Side-chain swaps in a minibinder for a TetR family regulator

The target is a TetR family transcriptional regulator from Anoxybacillus, possibly just one domain of it.

Target sequence: MKRERQKKQTRILLQQTALHLFQKQGYEQTTILQITNEAGVAKGTFFNYFRTKEEVLQSVFFSRIESICQKTMNSNNDWHKKSIPYLMS

Starting binder: KKEEKKLLKEMKEALKEEIRIFKRIADRKGNSPRAKAKLRNTFKKTLIQIVNKNGNKQARRILRALL

Predicted complex (target, then binder):
Amino acid sequence: MKRERQKKQTRILLQQTALHLFQKQGYEQTTILQITNEAGVAKGTFFNYFRTKEEVLQSVFFSRIESICQKTMNSNNDWHKKSIPYLMS
Amino acid sequence: KKEEKKLLKEMKEALKEEIRIFKRIADRKGNSPRAKAKLRNTFKKTLIQIVNKNGNKQARRILRALL
């Protein structure tokens, strides 16, 4: 069906799970295995998306801030999507 | 004019909330001093990357106020 959609959902799930655990128990106390167990995926699945805990934290933070900026622009009929190279890369 | 100011205010509030979340992660009691320093560096690098790629002067103002 939608392996690309499943990949995006899994990436978002890992990001949300990692953020939750970092807030709940601390960054240093959270392992990759704990993240994958809580997300319900195998540990190897984590490495399809991220190399380290730091990378997942950067990724989730970057995505959330970009989403905030994009929401503001999208309220104006999507006029900036074509003109925002950083969102396309 | 008023609509644009509202959107910017909402963006500032949302960005402040995200930075509060990150600061809670970085400053959490269980983190070692080394982990806190690493997380602060990660936070700064990420914000600088977004500002540099965004080109948005308002995002820079928000980041400056929070640094």

All structures here are computed, and each verdict on binding comes from calculation rather than measurement.

The first mutant, A59→L, is predicted to bind more tightly than the starting design. Alanine in the binder's third helix makes no lasting contact, whereas leucine reaches the target's C69, probably adding buried nonpolar surface. In the first helix, binder I19 also picks up target F61, and binder F22 picks up target L19 and V60. This mutant becomes the reference, the best design so far, on which further swaps are made.

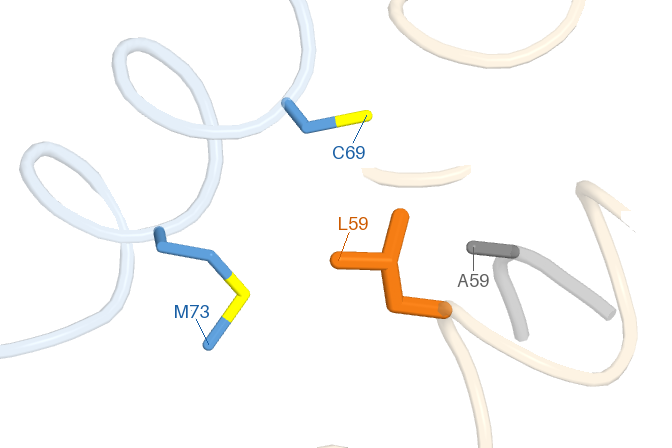
A59→L near target C69 and M73, with the old side chain gray, the new one orange and target residues blue. In every panel, a dashed line is a polar contact in that particular model; the description keeps to bonds found in a majority of the models.

E4→D + L7→F + E18→F gives a large predicted loss. Binder D4 no longer holds target N76, and F7 leaves target S75 and N76 for I68, C69 and T72. Binder F18 lies against target F61, R64 and I65 but cannot form glutamate's salt bridge to R64. The binder shifts, and the cost cannot be assigned to any one swap.

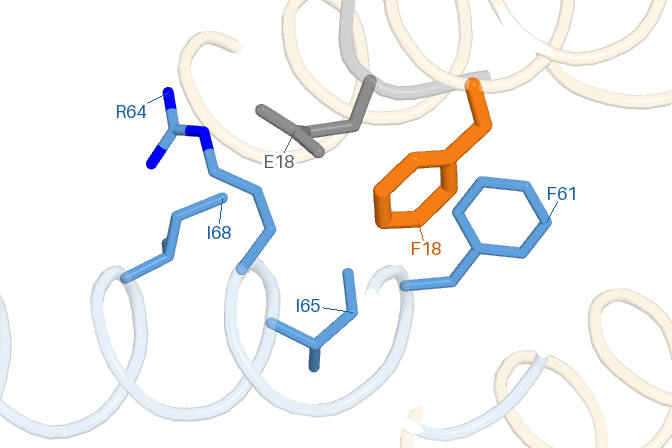
E18→F with target F61, R64, I65 and I68.

I25→Q is strongly disfavored by the calculation. The binder's isoleucine nestles against target F22, Q23 and L57, while glutamine only grazes F22, Q23 and Y27. As this swap is made alone, it suggests that a polar amide is a poor substitute for branched hydrocarbon in this largely nonpolar spot.

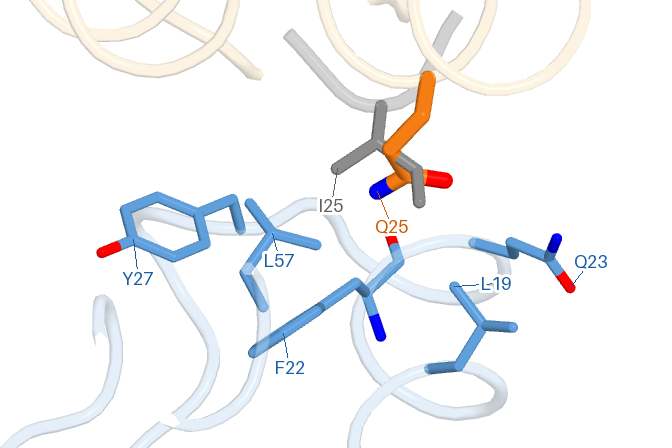
I25→Q among target L19, F22, Q23, Y27 and L57.

I19→L + F43→H + L59→F is predicted to bind much more weakly. Binder positions 19 and 59 keep their target partners, F61 and C69. At 43, phenylalanine touches both target L57 and F61, but histidine retains only F61. A smaller, more polar ring may cover this hydrophobic patch poorly, though the other swaps could contribute.

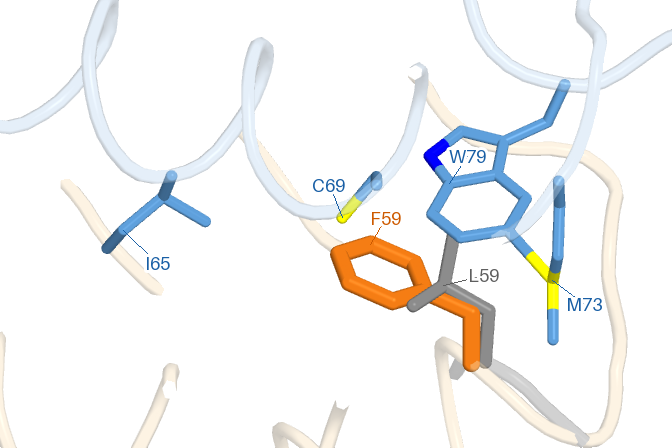
L59→F near target I65, C69, M73 and W79.

The calculation disfavors K53→R + N56→V. Arginine preserves the salt bridge to target E66, and valine, like asparagine, rests against target M73. However, the binder shifts, and its F22 loses target L19 and L57. The local contacts do not explain the result.

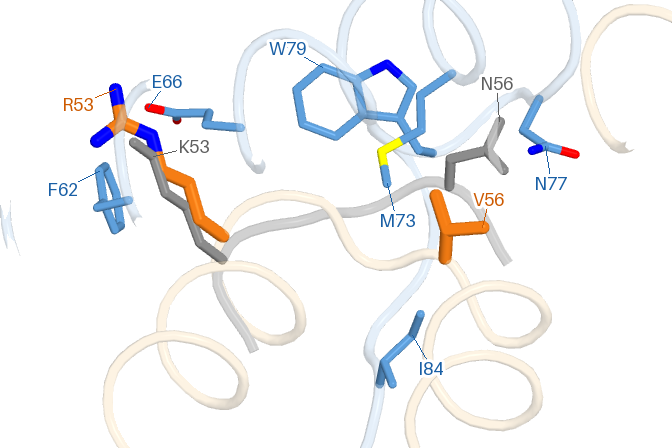
K53→R + N56→V with target F62, E66, M73 and nearby residues.

E18→S + S32→A + F43→T brings a large predicted loss, and the binder cannot be placed reliably. In the reference, binder E18 pairs with target R64, S32 hydrogen-bonds to target E28, and F43 covers target L57 and F61. Removing a charge, a hydroxyl and an aromatic ring together may simply take away too much.

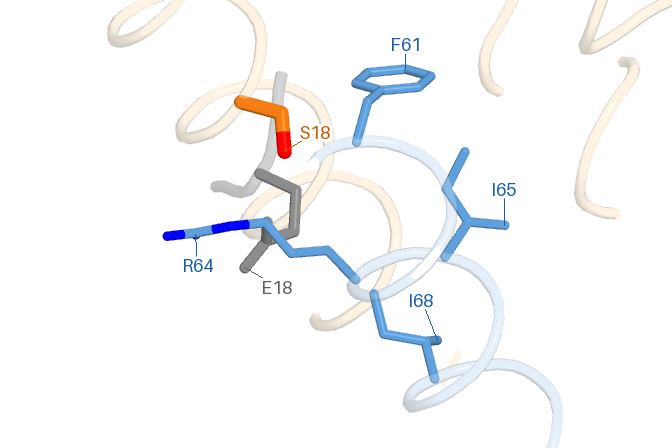
E18→S beside target F61, R64, I65 and I68.

E18→I + F22→D is heavily disfavored, again without a trustworthy model of the complex. Binder F22 normally sits among target L19, L57, V60, F61 and R64. Burying aspartate in these mostly nonpolar surroundings would be expected to cost energy, but the salt bridge from position 18 is removed too, so the causes are entangled.

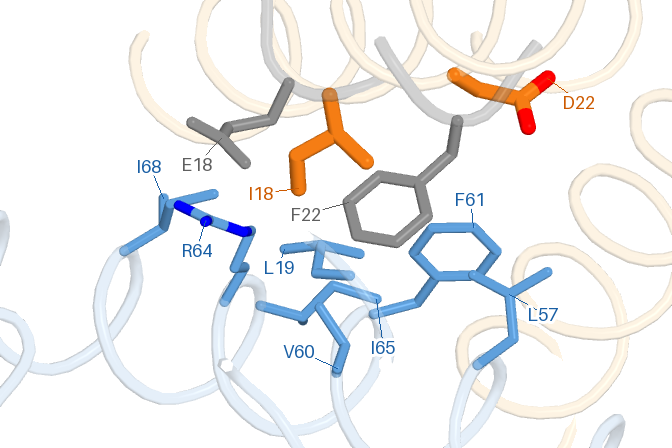
E18→I + F22→D with target L57, V60, F61, R64 and their neighbors.

For L15→W + A35→Y + T46→Y, the prediction is far weaker binding and an uncertain placement. All three put large rings where smaller binder residues already meet the target: L15 at I65 and I68, A35 at E28, and T46 at Q58, F61 and F62. Crowding is a plausible cause.

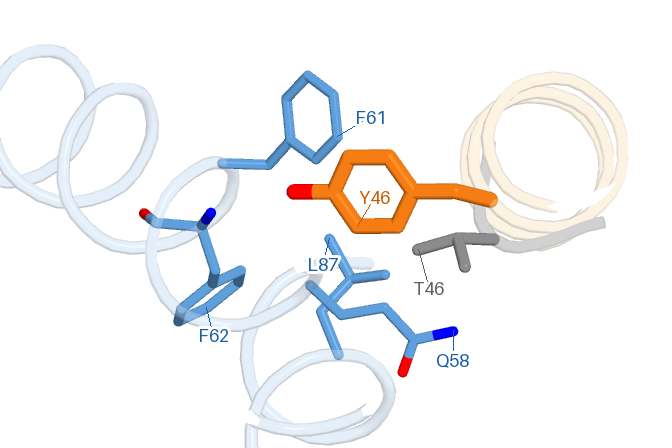
T46→Y near target Q58, F61, F62 and L87.

L15→I + K38→R yields a predicted gain. Isoleucine keeps leucine's contacts with target I65 and I68, and arginine keeps lysine's salt bridge to target E54. Elsewhere, binder M11 gains target I68, and binder N31 gains a hydrogen bond to the backbone of target E28. These conservative swaps may refine the fit, although their contributions cannot be separated. Both enter the reference.

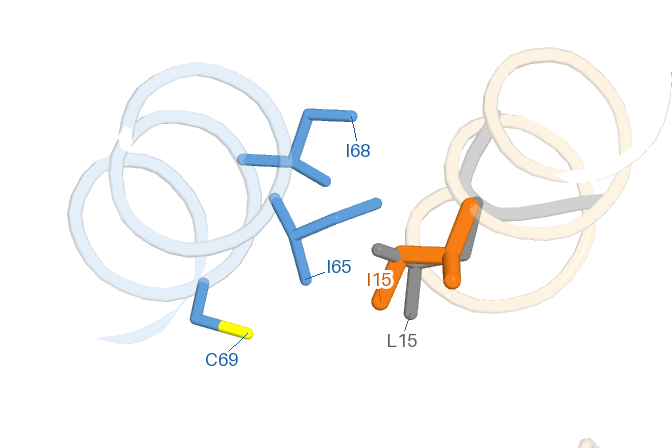
L15→I against target I65, I68 and C69.

N31→Y + F43→V is predicted to bind far more weakly. Tyrosine spreads across the target loop from G26 to E28, but binder G30 and S32 lose their backbone hydrogen bonds to target Q29 and E28. Valine at 43, like histidine earlier, touches target F61 and misses L57. Either change could outweigh the tyrosine's extra contact.

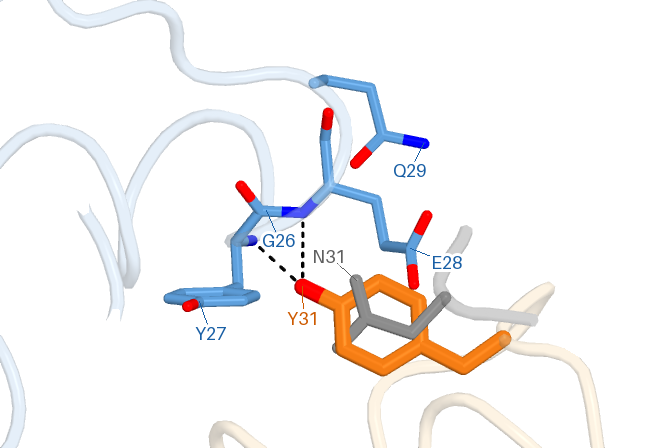
N31→Y along target G26, Y27, E28 and Q29.

G30→Y is disfavored by the calculation. The glycine's backbone hydrogen-bonds to target Q29, whereas tyrosine merely brushes E28 and Q29, and binder R28 loses its contact with target Q25 and G26. Glycine allows backbone angles that other residues resist, which this binder loop may need.

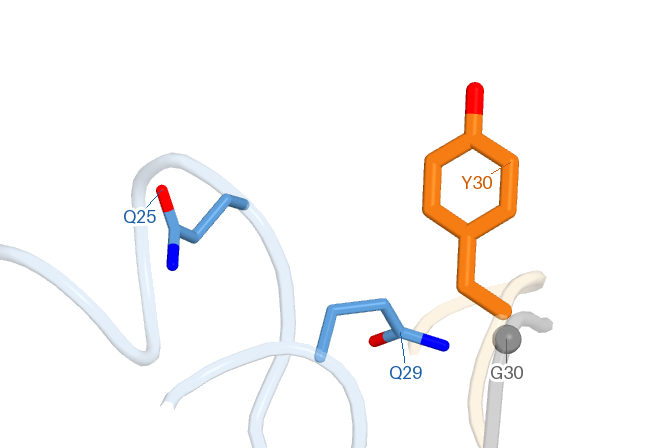
G30→Y near target Q25 and Q29.

A large predicted loss follows from F22→W. Tryptophan still meets target L19, L57, V60 and F61 but gives up R64, and binder L39 loses target L57. The contact changes are modest for such a penalty. The bulkier ring probably fits this site less well, so hydrophobic character alone seems insufficient.

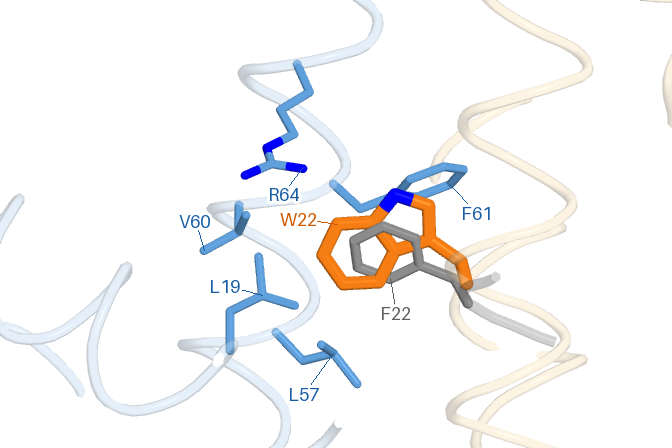
F22→W among target L19, L57, V60, F61 and R64.

A14→E + I21→E + R28→Q is favored by the calculation. Binder E14 keeps alanine's contact with target I68 and adds a salt bridge to K71. Binder E21 replaces a scarcely engaged isoleucine, hydrogen-bonding to target Q23 and pairing with R64. Binder Q28 bonds to the target backbone at F22 and Y27, where arginine used Q23 and K24. Matching the target's positive charges plausibly helps, but no swap is tested alone. All three join the reference.

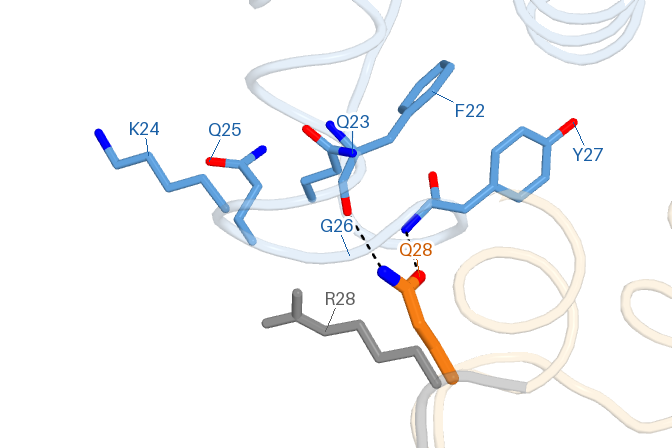
R28→Q beside the target stretch from F22 to Y27.

E18→I + L47→Y is predicted to weaken binding. Isoleucine touches target F61, R64 and I65 but forfeits the salt bridge to R64. Tyrosine keeps target I65 while trading F61 for F62. Binder I15 and I19 also lose target I65 and F61, respectively, so the new bulk may disturb neighboring packing.

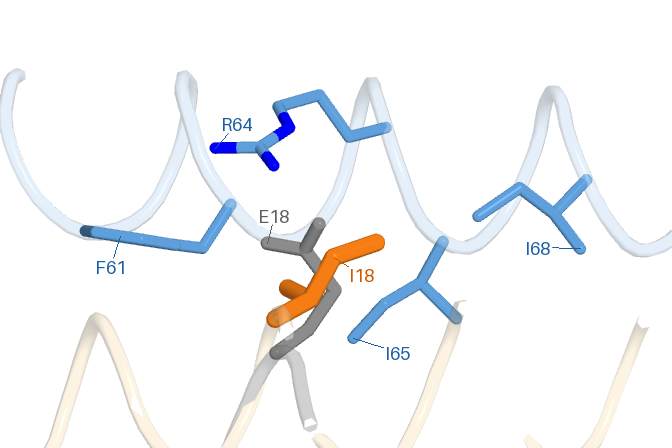
E18→I with target F61, R64, I65 and I68.

K1→S + K53→R is strongly disfavored, and no dependable binding position emerges. Binder K1 has no stable target partner, and K53 pairs with target E66, as arginine also does in the earlier K53→R mutant. The contacts offer no explanation. Both mutants carrying R53 fare badly, but each includes another swap.

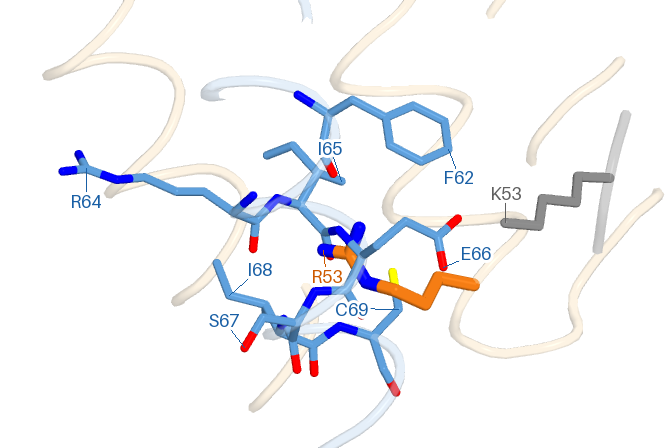
K53→R laid onto the reference pose, near target F62, E66 and their neighbors.

E18→N leaves predicted binding essentially unchanged, and the reference keeps its glutamate. Asparagine replaces the salt bridge with a hydrogen bond to the same target residue, R64. A charge at 18 therefore seems dispensable here, perhaps because binder E21 also pairs with R64 in the reference. This cautions against blaming the earlier losses on that salt bridge alone.

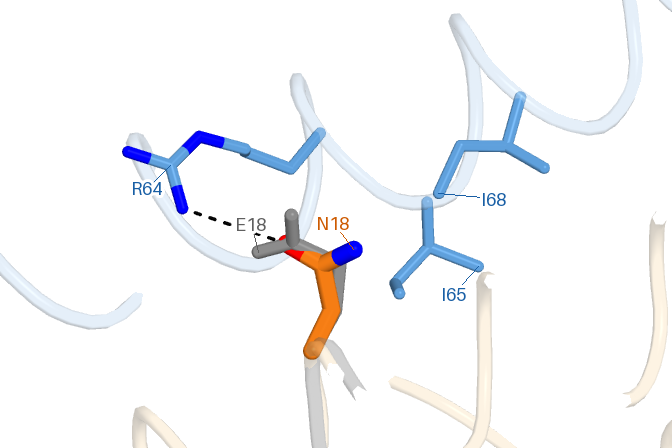
E18→N near target R64, I65 and I68.

K29→V + A35→T + N52→R produces a predicted loss. Binder V29 reaches target F22, Q23 and Y27, which lysine does not hold, and T35 adds a hydrogen bond to target E28. Position 52 stays out of contact. Yet the binder shifts, its E21 loses the salt bridge to target R64, and its F22 loses target V60 and R64. The loop's new contacts may come at the first helix's expense.

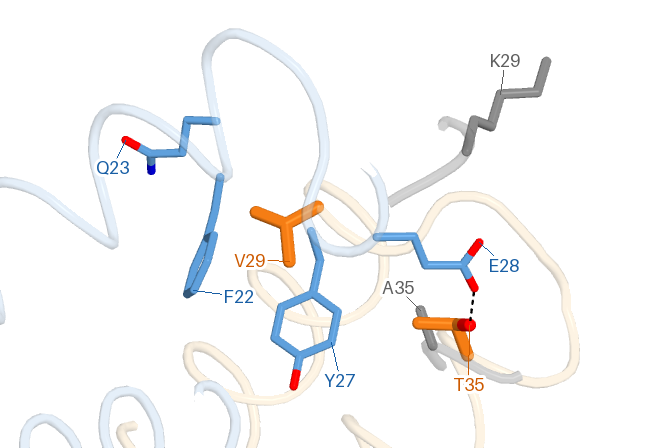
K29→V + A35→T with target F22, Q23, Y27 and E28.

K29→V alone is predicted to bind much more weakly than the reference. Valine touches target Y27, but again binder E21 loses its salt bridge to target R64 and binder F22 loses target V60. The swap is thus unfavorable by itself, and its earlier companions may have softened the effect. A residue with no lasting target contact can still matter, perhaps by shaping the loop.

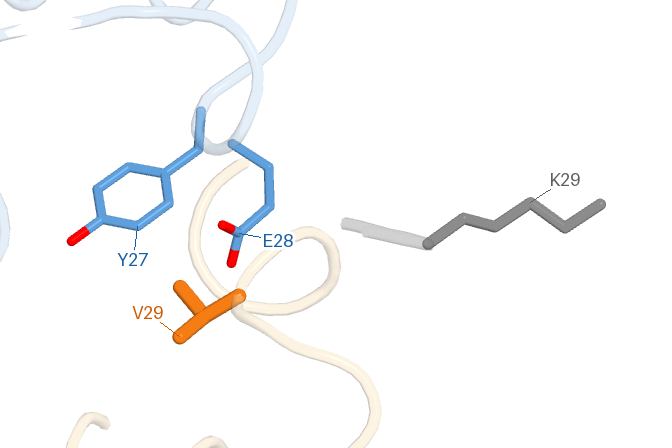
K29→V near target Y27 and E28.

With E14→W + I25→S, the calculation shows a large loss and cannot settle where the binder sits. Tryptophan removes the charge that pairs with target K71, and serine removes most of the hydrocarbon facing target Q23 and L57. The latter echoes I25→Q, though either swap may be responsible.

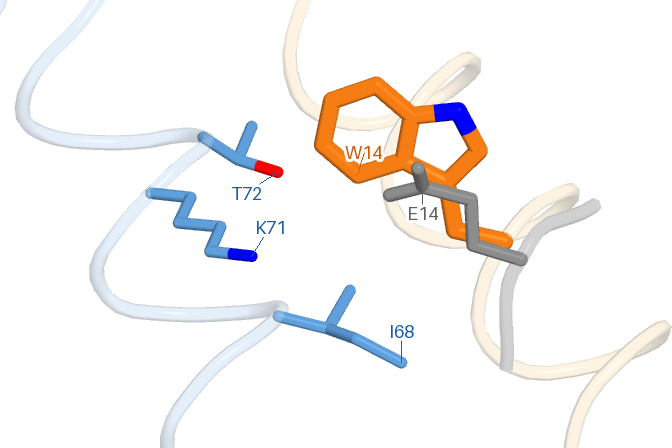
E14→W near target I68, K71 and T72.

The best design overall carries A14→E + L15→I + I21→E + R28→Q + K38→R + A59→L. It is predicted to bind much more tightly than the start, with a confidently modelled interface.

Final binder: KKEEKKLLKEMKEEIKEEIREFKRIADQKGNSPRAKARLRNTFKKTLIQIVNKNGNKQLRRILRALL

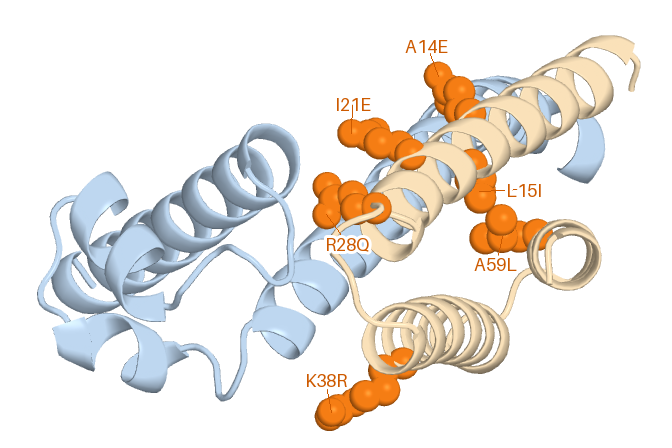
The final complex, with the target pale blue, the binder pale orange and side chains that differ from the start as orange spheres.

The predictions favor a closely fitted hydrophobic center. Binder F22, I25 and F43 cover the target surface around L57 and F61, while M11, I15, I19, L47 and I50 extend coverage across F61, F62, I65 and I68, and L59 reaches C69. Single swaps support phenylalanine over tryptophan at 22, isoleucine over glutamine at 25, and leucine over alanine at 59. The case for phenylalanine at 43 rests on combined swaps.

Around this center, the favored design has complementary charges: binder E14 faces target K71, E18 and E21 face R64, R38 faces E54, and K53 faces E66. Neutral, polar asparagine serves about as well at 18. The binder loop hydrogen-bonds to the target's F22 backbone and Y27–Q29 stretch through Q28, G30, N31 and S32, and is best left with lysine at 29 and glycine at 30. The calculations argue against polar residues in the hydrophobic center, bulkier rings where the fit is already close, and loop changes that gain local contacts while disrupting those of the first helix.